Reading an antibody interface with a ComEA family protein

The target is a ComEA family DNA-binding protein from Moraxellaceae: MPAQAQVCTPTLTPEQAFLAVTNLTGTNGGSTKSSANDLANLPKVININTASEAELTQLDGIGAKKAQQIILYRQMIAPFATADDLANVKGIGKATVDKNRHRITTQ

The starting antibody Fv, numbered sequentially along each of its VH and VL chains, is: VH: QVQLVQSGAEVKKPGASVKVSCKGSGYSFIFNSIHWVRQAPGQRLEWIGEIDSYDSETKYNQKFKGRVTLTVDISASTAYMELSSLRSEDTAVYYCARDEPYGHGIGGIWGQGTLVTVSS VL: DVVMTQSPLSLPVTPGEPASISCRSSQSLLYSDGDTDLNWYLQKPGQSPQLLIYGVSDRASGVPDRFSGSGSGTDFTLKISRVEAEDVGVYYCMQSSFTPTTFGQGTKVEIK

All structures and outcomes here are computed rather than measured, so real binding may differ.

Is VH S28V good or bad for predicted binding? Good. In CDR-H1 of the starting design, VH Ser28 only grazes target Ile77, whereas valine settles against it. A branched hydrocarbon is probably a better partner for isoleucine than a small, polar side chain. This mutant becomes the best design so far, the base for further edits.

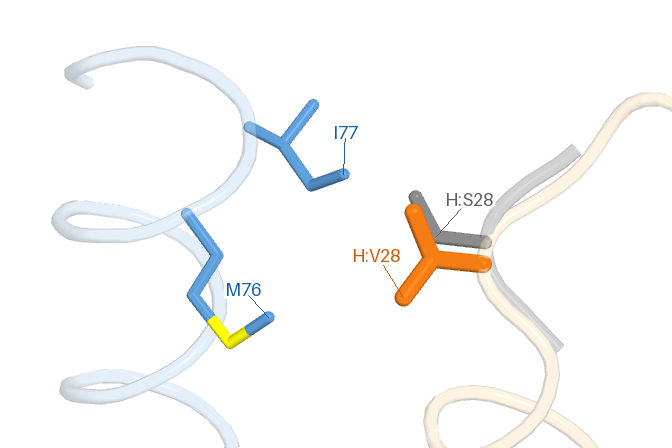
VH S28V is shown near target Met76 and Ile77, with the old side chain gray, the new one orange and target residues blue. Only one of the repeated predictions is pictured each time, with dashes for its possible hydrogen bonds; a bond that most other predictions lack is treated as absent in the text.

Is a mutant with VL D35P and D58E predicted to bind more tightly than the best design so far? No, less tightly. VL Asp35 in CDR-L1 hydrogen-bonds to the backbone of target Ala95, and VL Asp58 in CDR-L2 forms a salt bridge with target Lys94. The mutant cannot be placed reliably, so its contacts are unknown. Proline's ring cannot make that hydrogen bond, and glutamate holds its charge farther out. Either could be responsible, and neither edit is kept.

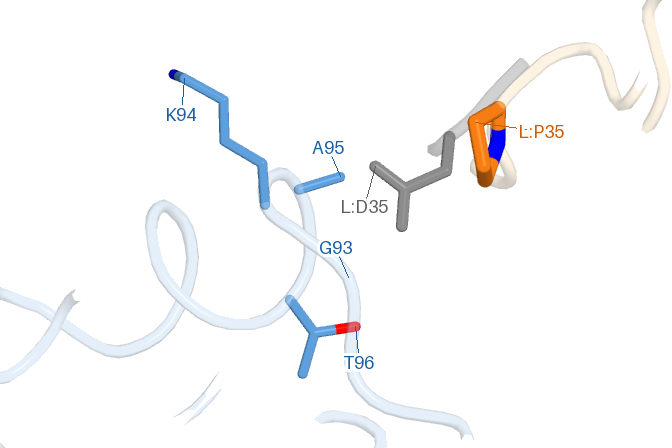
VL D35P is shown beside target Gly93, Lys94, Ala95 and Thr96.

Should you expect VH V28P with D99P to boost binding? No, expect a steep decline. Beforehand, VH Val28 rests on target Ile77, and VH Asp99 in CDR-H3 lies against target Lys90. Afterward there is no dependable picture of the complex. Proline restricts the backbone and removes its amide hydrogen, so it may distort either loop, and a negative charge near the lysine is lost too. Both edits are dropped.

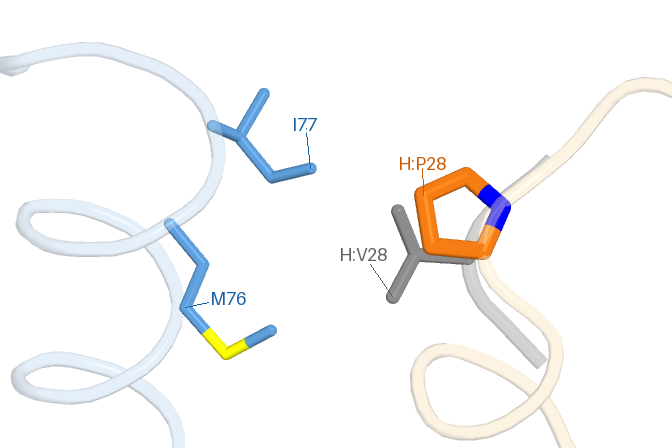
VH V28P is laid onto the earlier design's pose near target Met76 and Ile77.

If you try VH Y54V with P101T, what would you anticipate for binding? A large predicted decline. VH Tyr54 in CDR-H2 leans on Leu72 in a target helix, while VH Pro101 in CDR-H3 skims target Ala87, Asn88 and Val89. The mutant's position is uncertain. Valine may be too short to replace the aromatic ring, and threonine may loosen a loop that proline holds in shape. The pair is set aside.

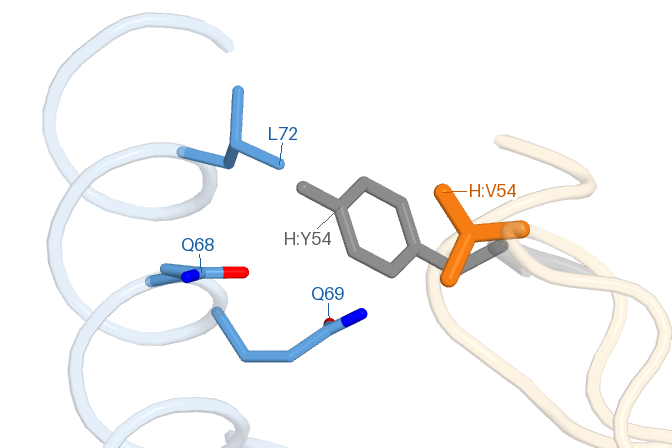
VH Y54V is overlaid on the earlier pose beside target Gln68, Gln69 and Leu72.

Would VH S33E with D52W tend to improve binding or spoil it? The pair is predicted to spoil it badly. VH Ser33 hydrogen-bonds to target Lys90, and VH Asp52 forms salt bridges with both that lysine and target Lys65. No convincing arrangement emerges for the mutant. Tryptophan cannot supply those salt bridges, and glutamate, despite its suitable charge, may be too long for the serine's place. Neither edit stays.

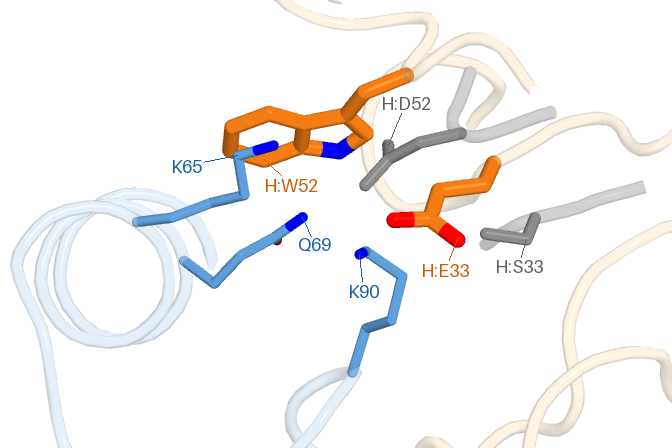
VH D52W and S33E are shown with target Lys65, Gln69 and Lys90.

Is VH N32W with P101L good or bad for modelled binding? Very bad. The original contacts are light: VH Asn32 brushes target Lys90, and VH Pro101 sits at the edge of target Ala87 to Val89. The mutant has no trustworthy placement, so crowding or altered loop shape is only a guess. Both mutants that replace VH Pro101 fare very poorly, but each carries a second edit. This pair is discarded too.

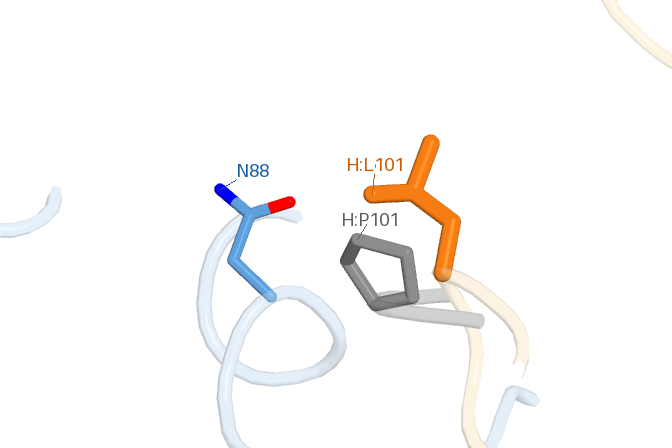
VH P101L is laid onto the earlier pose next to target Asn88.

Is the VH D55Y mutant expected to hold the target more tightly than the best design so far? No, less tightly. VH Asp55 joins VH Asp52 and Glu57 in an acidic CDR-H2 cluster, each forming a salt bridge with target Lys65. With a bulky, neutral tyrosine there, the modelled complex becomes uncertain. This single edit suggests that the neighboring acids do not make VH Asp55 redundant, and the aspartate stays.

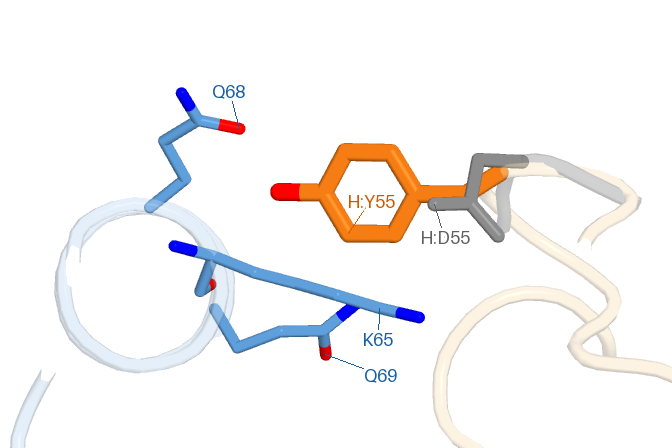
VH D55Y is overlaid on the earlier pose near target Lys65, Gln68 and Gln69.

Should you expect a boost in binding from VH F31V with G103R? Yes, a boost is predicted. VH Phe31 spreads across target Leu72, Tyr73, Met76 and Ile77, while valine keeps only the leucine and isoleucine. However, VH Val28 now reaches target Met76, and VH Asp52 gains a hydrogen bond to target Gln69. In CDR-H3, VH Gly103 grazes target Ile92, and its arginine replacement finds no steady partner. The smaller side chain at VH position 31 may let its neighbors settle better, but the credit cannot be assigned to either edit. Both are carried forward.

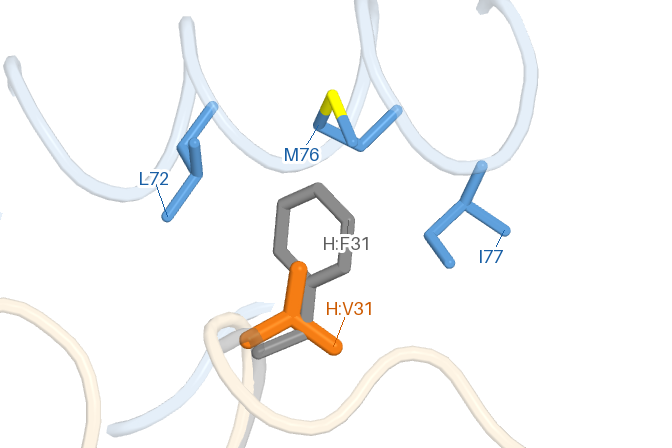
VH F31V is shown near target Leu72, Met76 and Ile77, with the old binder laid onto the new pose.

What would you anticipate for binding from VH N32Y with Y102G? A predicted improvement. VH position 32 stays on the fringe of target Lys90 with either side chain. VH Tyr102 makes a backbone-to-backbone hydrogen bond with target Ala87, whereas glycine makes such bonds with target Asn88 and Gly91. VH Arg103 now lies against target Gly91, although VL Asp33 loses a backbone hydrogen bond to target Lys99. Glycine's flexibility plausibly lets CDR-H3 follow the target's backbone more closely, though the new tyrosine may also contribute. Both edits join the best design so far.

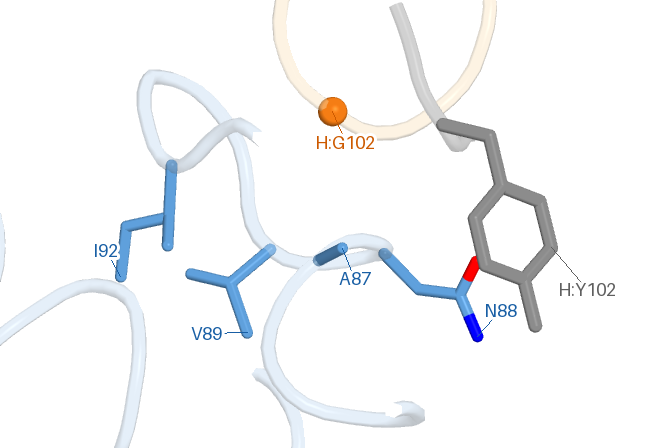
VH Y102G is shown by target Ala87, Asn88, Val89 and Ile92, with the old binder laid onto the new pose.

Does VH R103Y tend to improve or spoil binding? In the prediction, it spoils it. VH Arg103 runs along the target loop at Gly91, Ile92 and Gly93, while tyrosine merely brushes target Ala87. VH Gly102 also trades its backbone bonds with target Asn88 and Gly91 for a bond with target Ala87. New contacts of VH Ile30 with target Met76 and VH Asp99 with target Lys90 apparently do not compensate. A long, flexible side chain seems to suit this loop better than a rigid ring, and arginine stays.

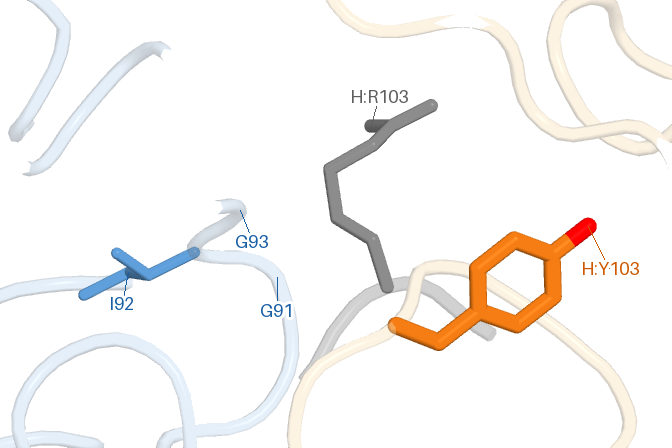
VH R103Y is shown beside target Gly91, Ile92 and Gly93.

Is VH I30L good or bad for predicted binding? Neither. VH Ile30 touches target Glu15 and Leu72, and leucine keeps both while adding target Leu19. The two side chains are alike in size and hydrophobicity, which may be why the added contact brings no clear gain. The best design so far keeps isoleucine.

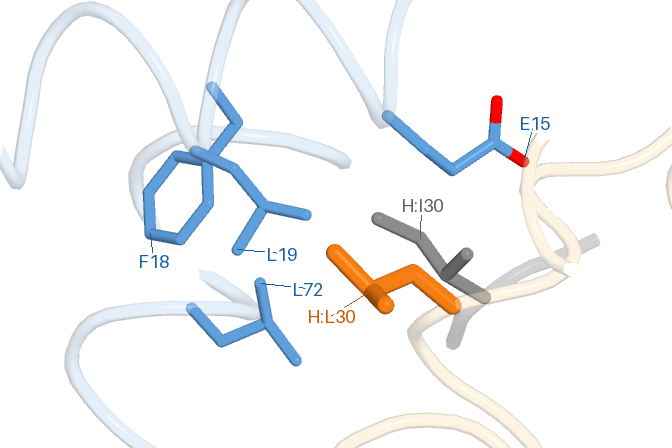
VH I30L is shown among target Glu15, Phe18, Leu19 and Leu72.

Is a mutant with VH F29H and G102D predicted to bind more tightly than the best design so far? No, far less tightly. VH Phe29 has no consistent contact with the target, while VH Gly102 supplies the backbone bonds to target Asn88 and Gly91. The mutant's placement is too doubtful to read. Histidine might disturb the fold of CDR-H1, and aspartate might prevent the close approach that glycine allows. Neither edit is kept.

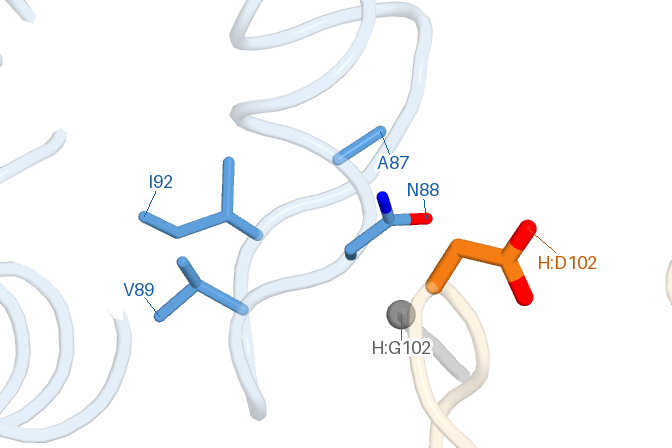
VH G102D from the paired edit is shown with target Ala87, Asn88, Val89 and Ile92.

Should you expect VH G102D alone to boost binding? No, expect a large decline. The binder shifts, and VH Asp102 bonds to the backbone of target Ala87 in place of Asn88 and Gly91. VH Arg103 loses its hold on target Gly91, Ile92 and Gly93. This edit is thus enough for a large loss without VH F29H, whose own effect remains unknown. Added bulk, charge or reduced backbone freedom could explain it, and glycine stays.

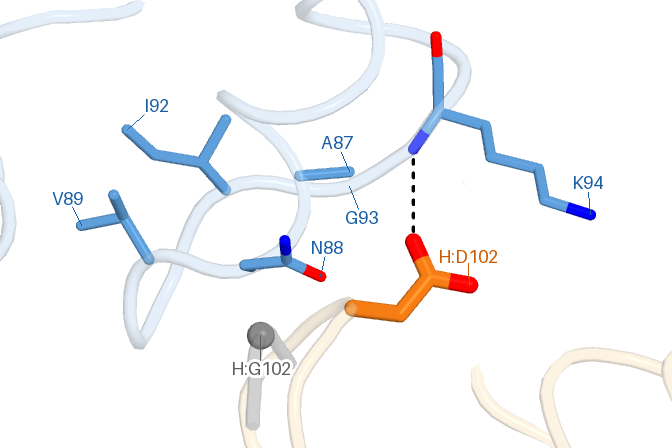
VH G102D alone is shown with target Ala87, Asn88, Val89, Ile92, Gly93 and Lys94.

If you try VL D35S, what would you anticipate for binding? A predicted decline. VL Asp35 sits against target Gly93 and Ala95 and hydrogen-bonds to the alanine's backbone, whereas serine makes no lasting contact. A carboxylate is a good acceptor for backbone amide hydrogens, and serine is probably too short to take over. Aspartate is retained.

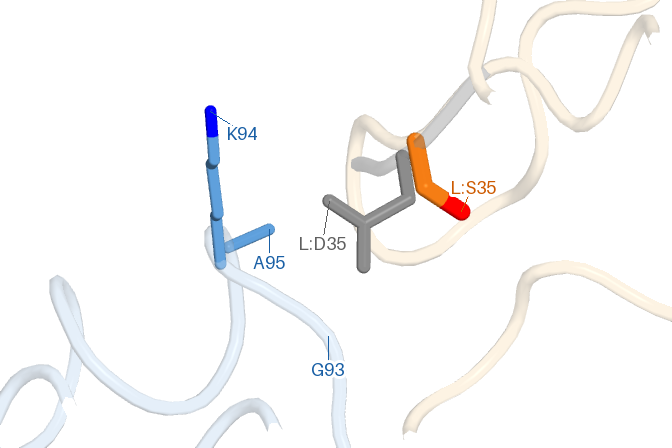
VL D35S is shown next to target Gly93, Lys94 and Ala95.

Would you say VH V31L improves or spoils modelled binding? It seems to do neither. Leucine keeps valine's contacts with target Leu72 and Ile77 and adds target Tyr73, but VH Ser33 loses its hydrogen bond to target Lys90. The hydrophobic gain and the polar loss may cancel. Valine remains in the best design so far.

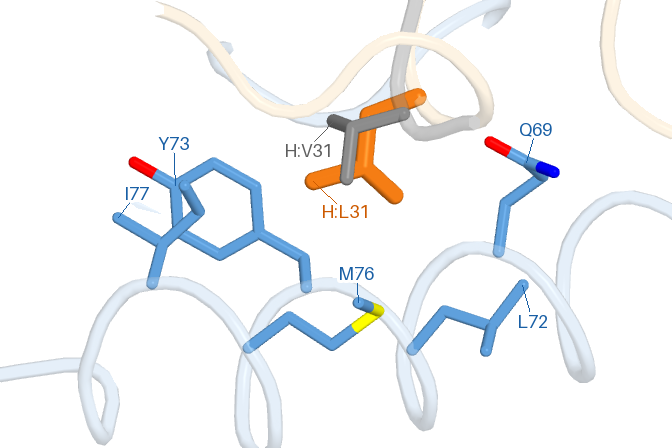
VH V31L is shown with target Gln69, Leu72, Tyr73, Met76 and Ile77.

Is VH S53P good or bad for predicted binding? Good. VH Ser53 in CDR-H2 has no stable target contact, and proline only just reaches target Lys90. The main changes are nearby: VH Val31 gains a backbone hydrogen bond to that lysine, VH Asp52 presses against it, and VH Tyr54 meets target Gln68. Proline probably steadies the loop in a shape that presents its neighbors well. The edit is carried forward.

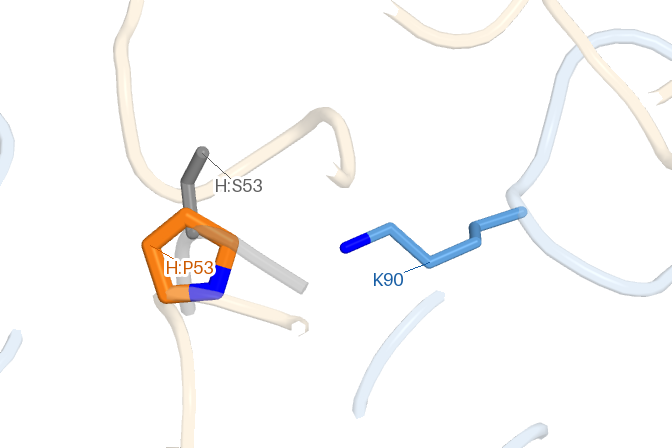
VH S53P is shown near target Lys90.

Is a mutant with VH I30K and V31F expected to bind more tightly than the best design so far? No, far less tightly. VH Ile30 nestles against target Glu15, Leu19 and Leu72, while lysine keeps only a glancing contact with Leu72 and forms no salt bridge with the glutamate. VH Phe31 retains valine's contacts with target Leu72 and Ile77 but lacks its backbone bond to target Lys90. Charge in a largely hydrophobic patch and extra bulk next door may both hurt. Both edits are dropped.

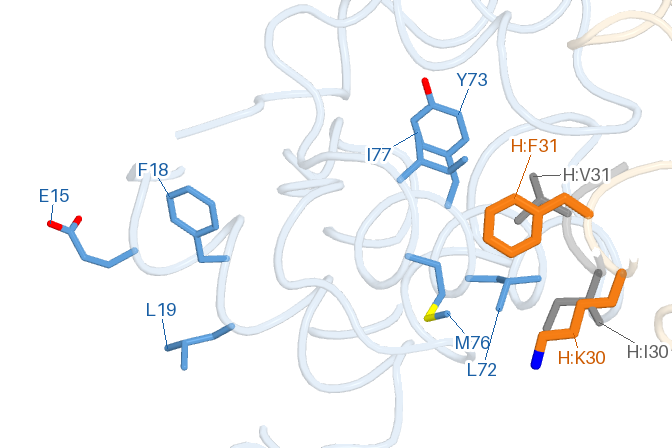
VH V31F and I30K are shown with target Glu15, Phe18, Leu19, Leu72, Tyr73, Met76 and Ile77.

The best design overall carries VH S28V, F31V, N32Y, S53P, Y102G and G103R with an unchanged VL, and is predicted to bind far better than the start. Its sequence is: VH: QVQLVQSGAEVKKPGASVKVSCKGSGYVFIVYSIHWVRQAPGQRLEWIGEIDPYDSETKYNQKFKGRVTLTVDISASTAYMELSSLRSEDTAVYYCARDEPGRHGIGGIWGQGTLVTVSS VL: DVVMTQSPLSLPVTPGEPASISCRSSQSLLYSDGDTDLNWYLQKPGQSPQLLIYGVSDRASGVPDRFSGSGSGTDFTLKISRVEAEDVGVYYCMQSSFTPTTFGQGTKVEIK

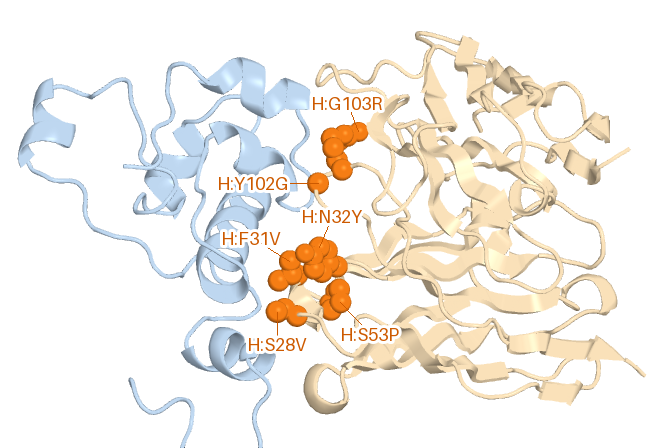
The final complex is shown with the target pale blue, the binder pale orange and side chains that differ from the start as orange spheres.

Against the target's helical patch of Leu19, Leu72, Met76 and Ile77, the predictions favor moderately sized hydrophobic side chains: VH Val28, Ile30 and Val31, with leucine doing about as well at position 30 or 31. VH Tyr54 also covers this patch and hydrogen-bonds to target Gln68.

For the target's lysines, they favor acids. VH Asp52, Asp55 and Glu57 surround target Lys65, VH Asp52 and the small, polar VH Ser33 hold target Lys90, and VL Asp58 pairs with target Lys94. Proline at VH position 53 appears to support the arrangement around target Lys90.

Along target Asn88 to Ala95, they favor a close fit to the backbone, with glycine at VH position 102, a flexible arginine at VH position 103 and aspartate at VL position 35. They argue against aspartate at VH position 102, tyrosine at VH position 103, and giving up VH Asp55 or VL Asp35. Lysine at VH position 30, proline at VH position 28 or 99, and replacements for VH Ser33, Asp52, Tyr54 or Pro101 also look risky, though that evidence comes only from paired edits.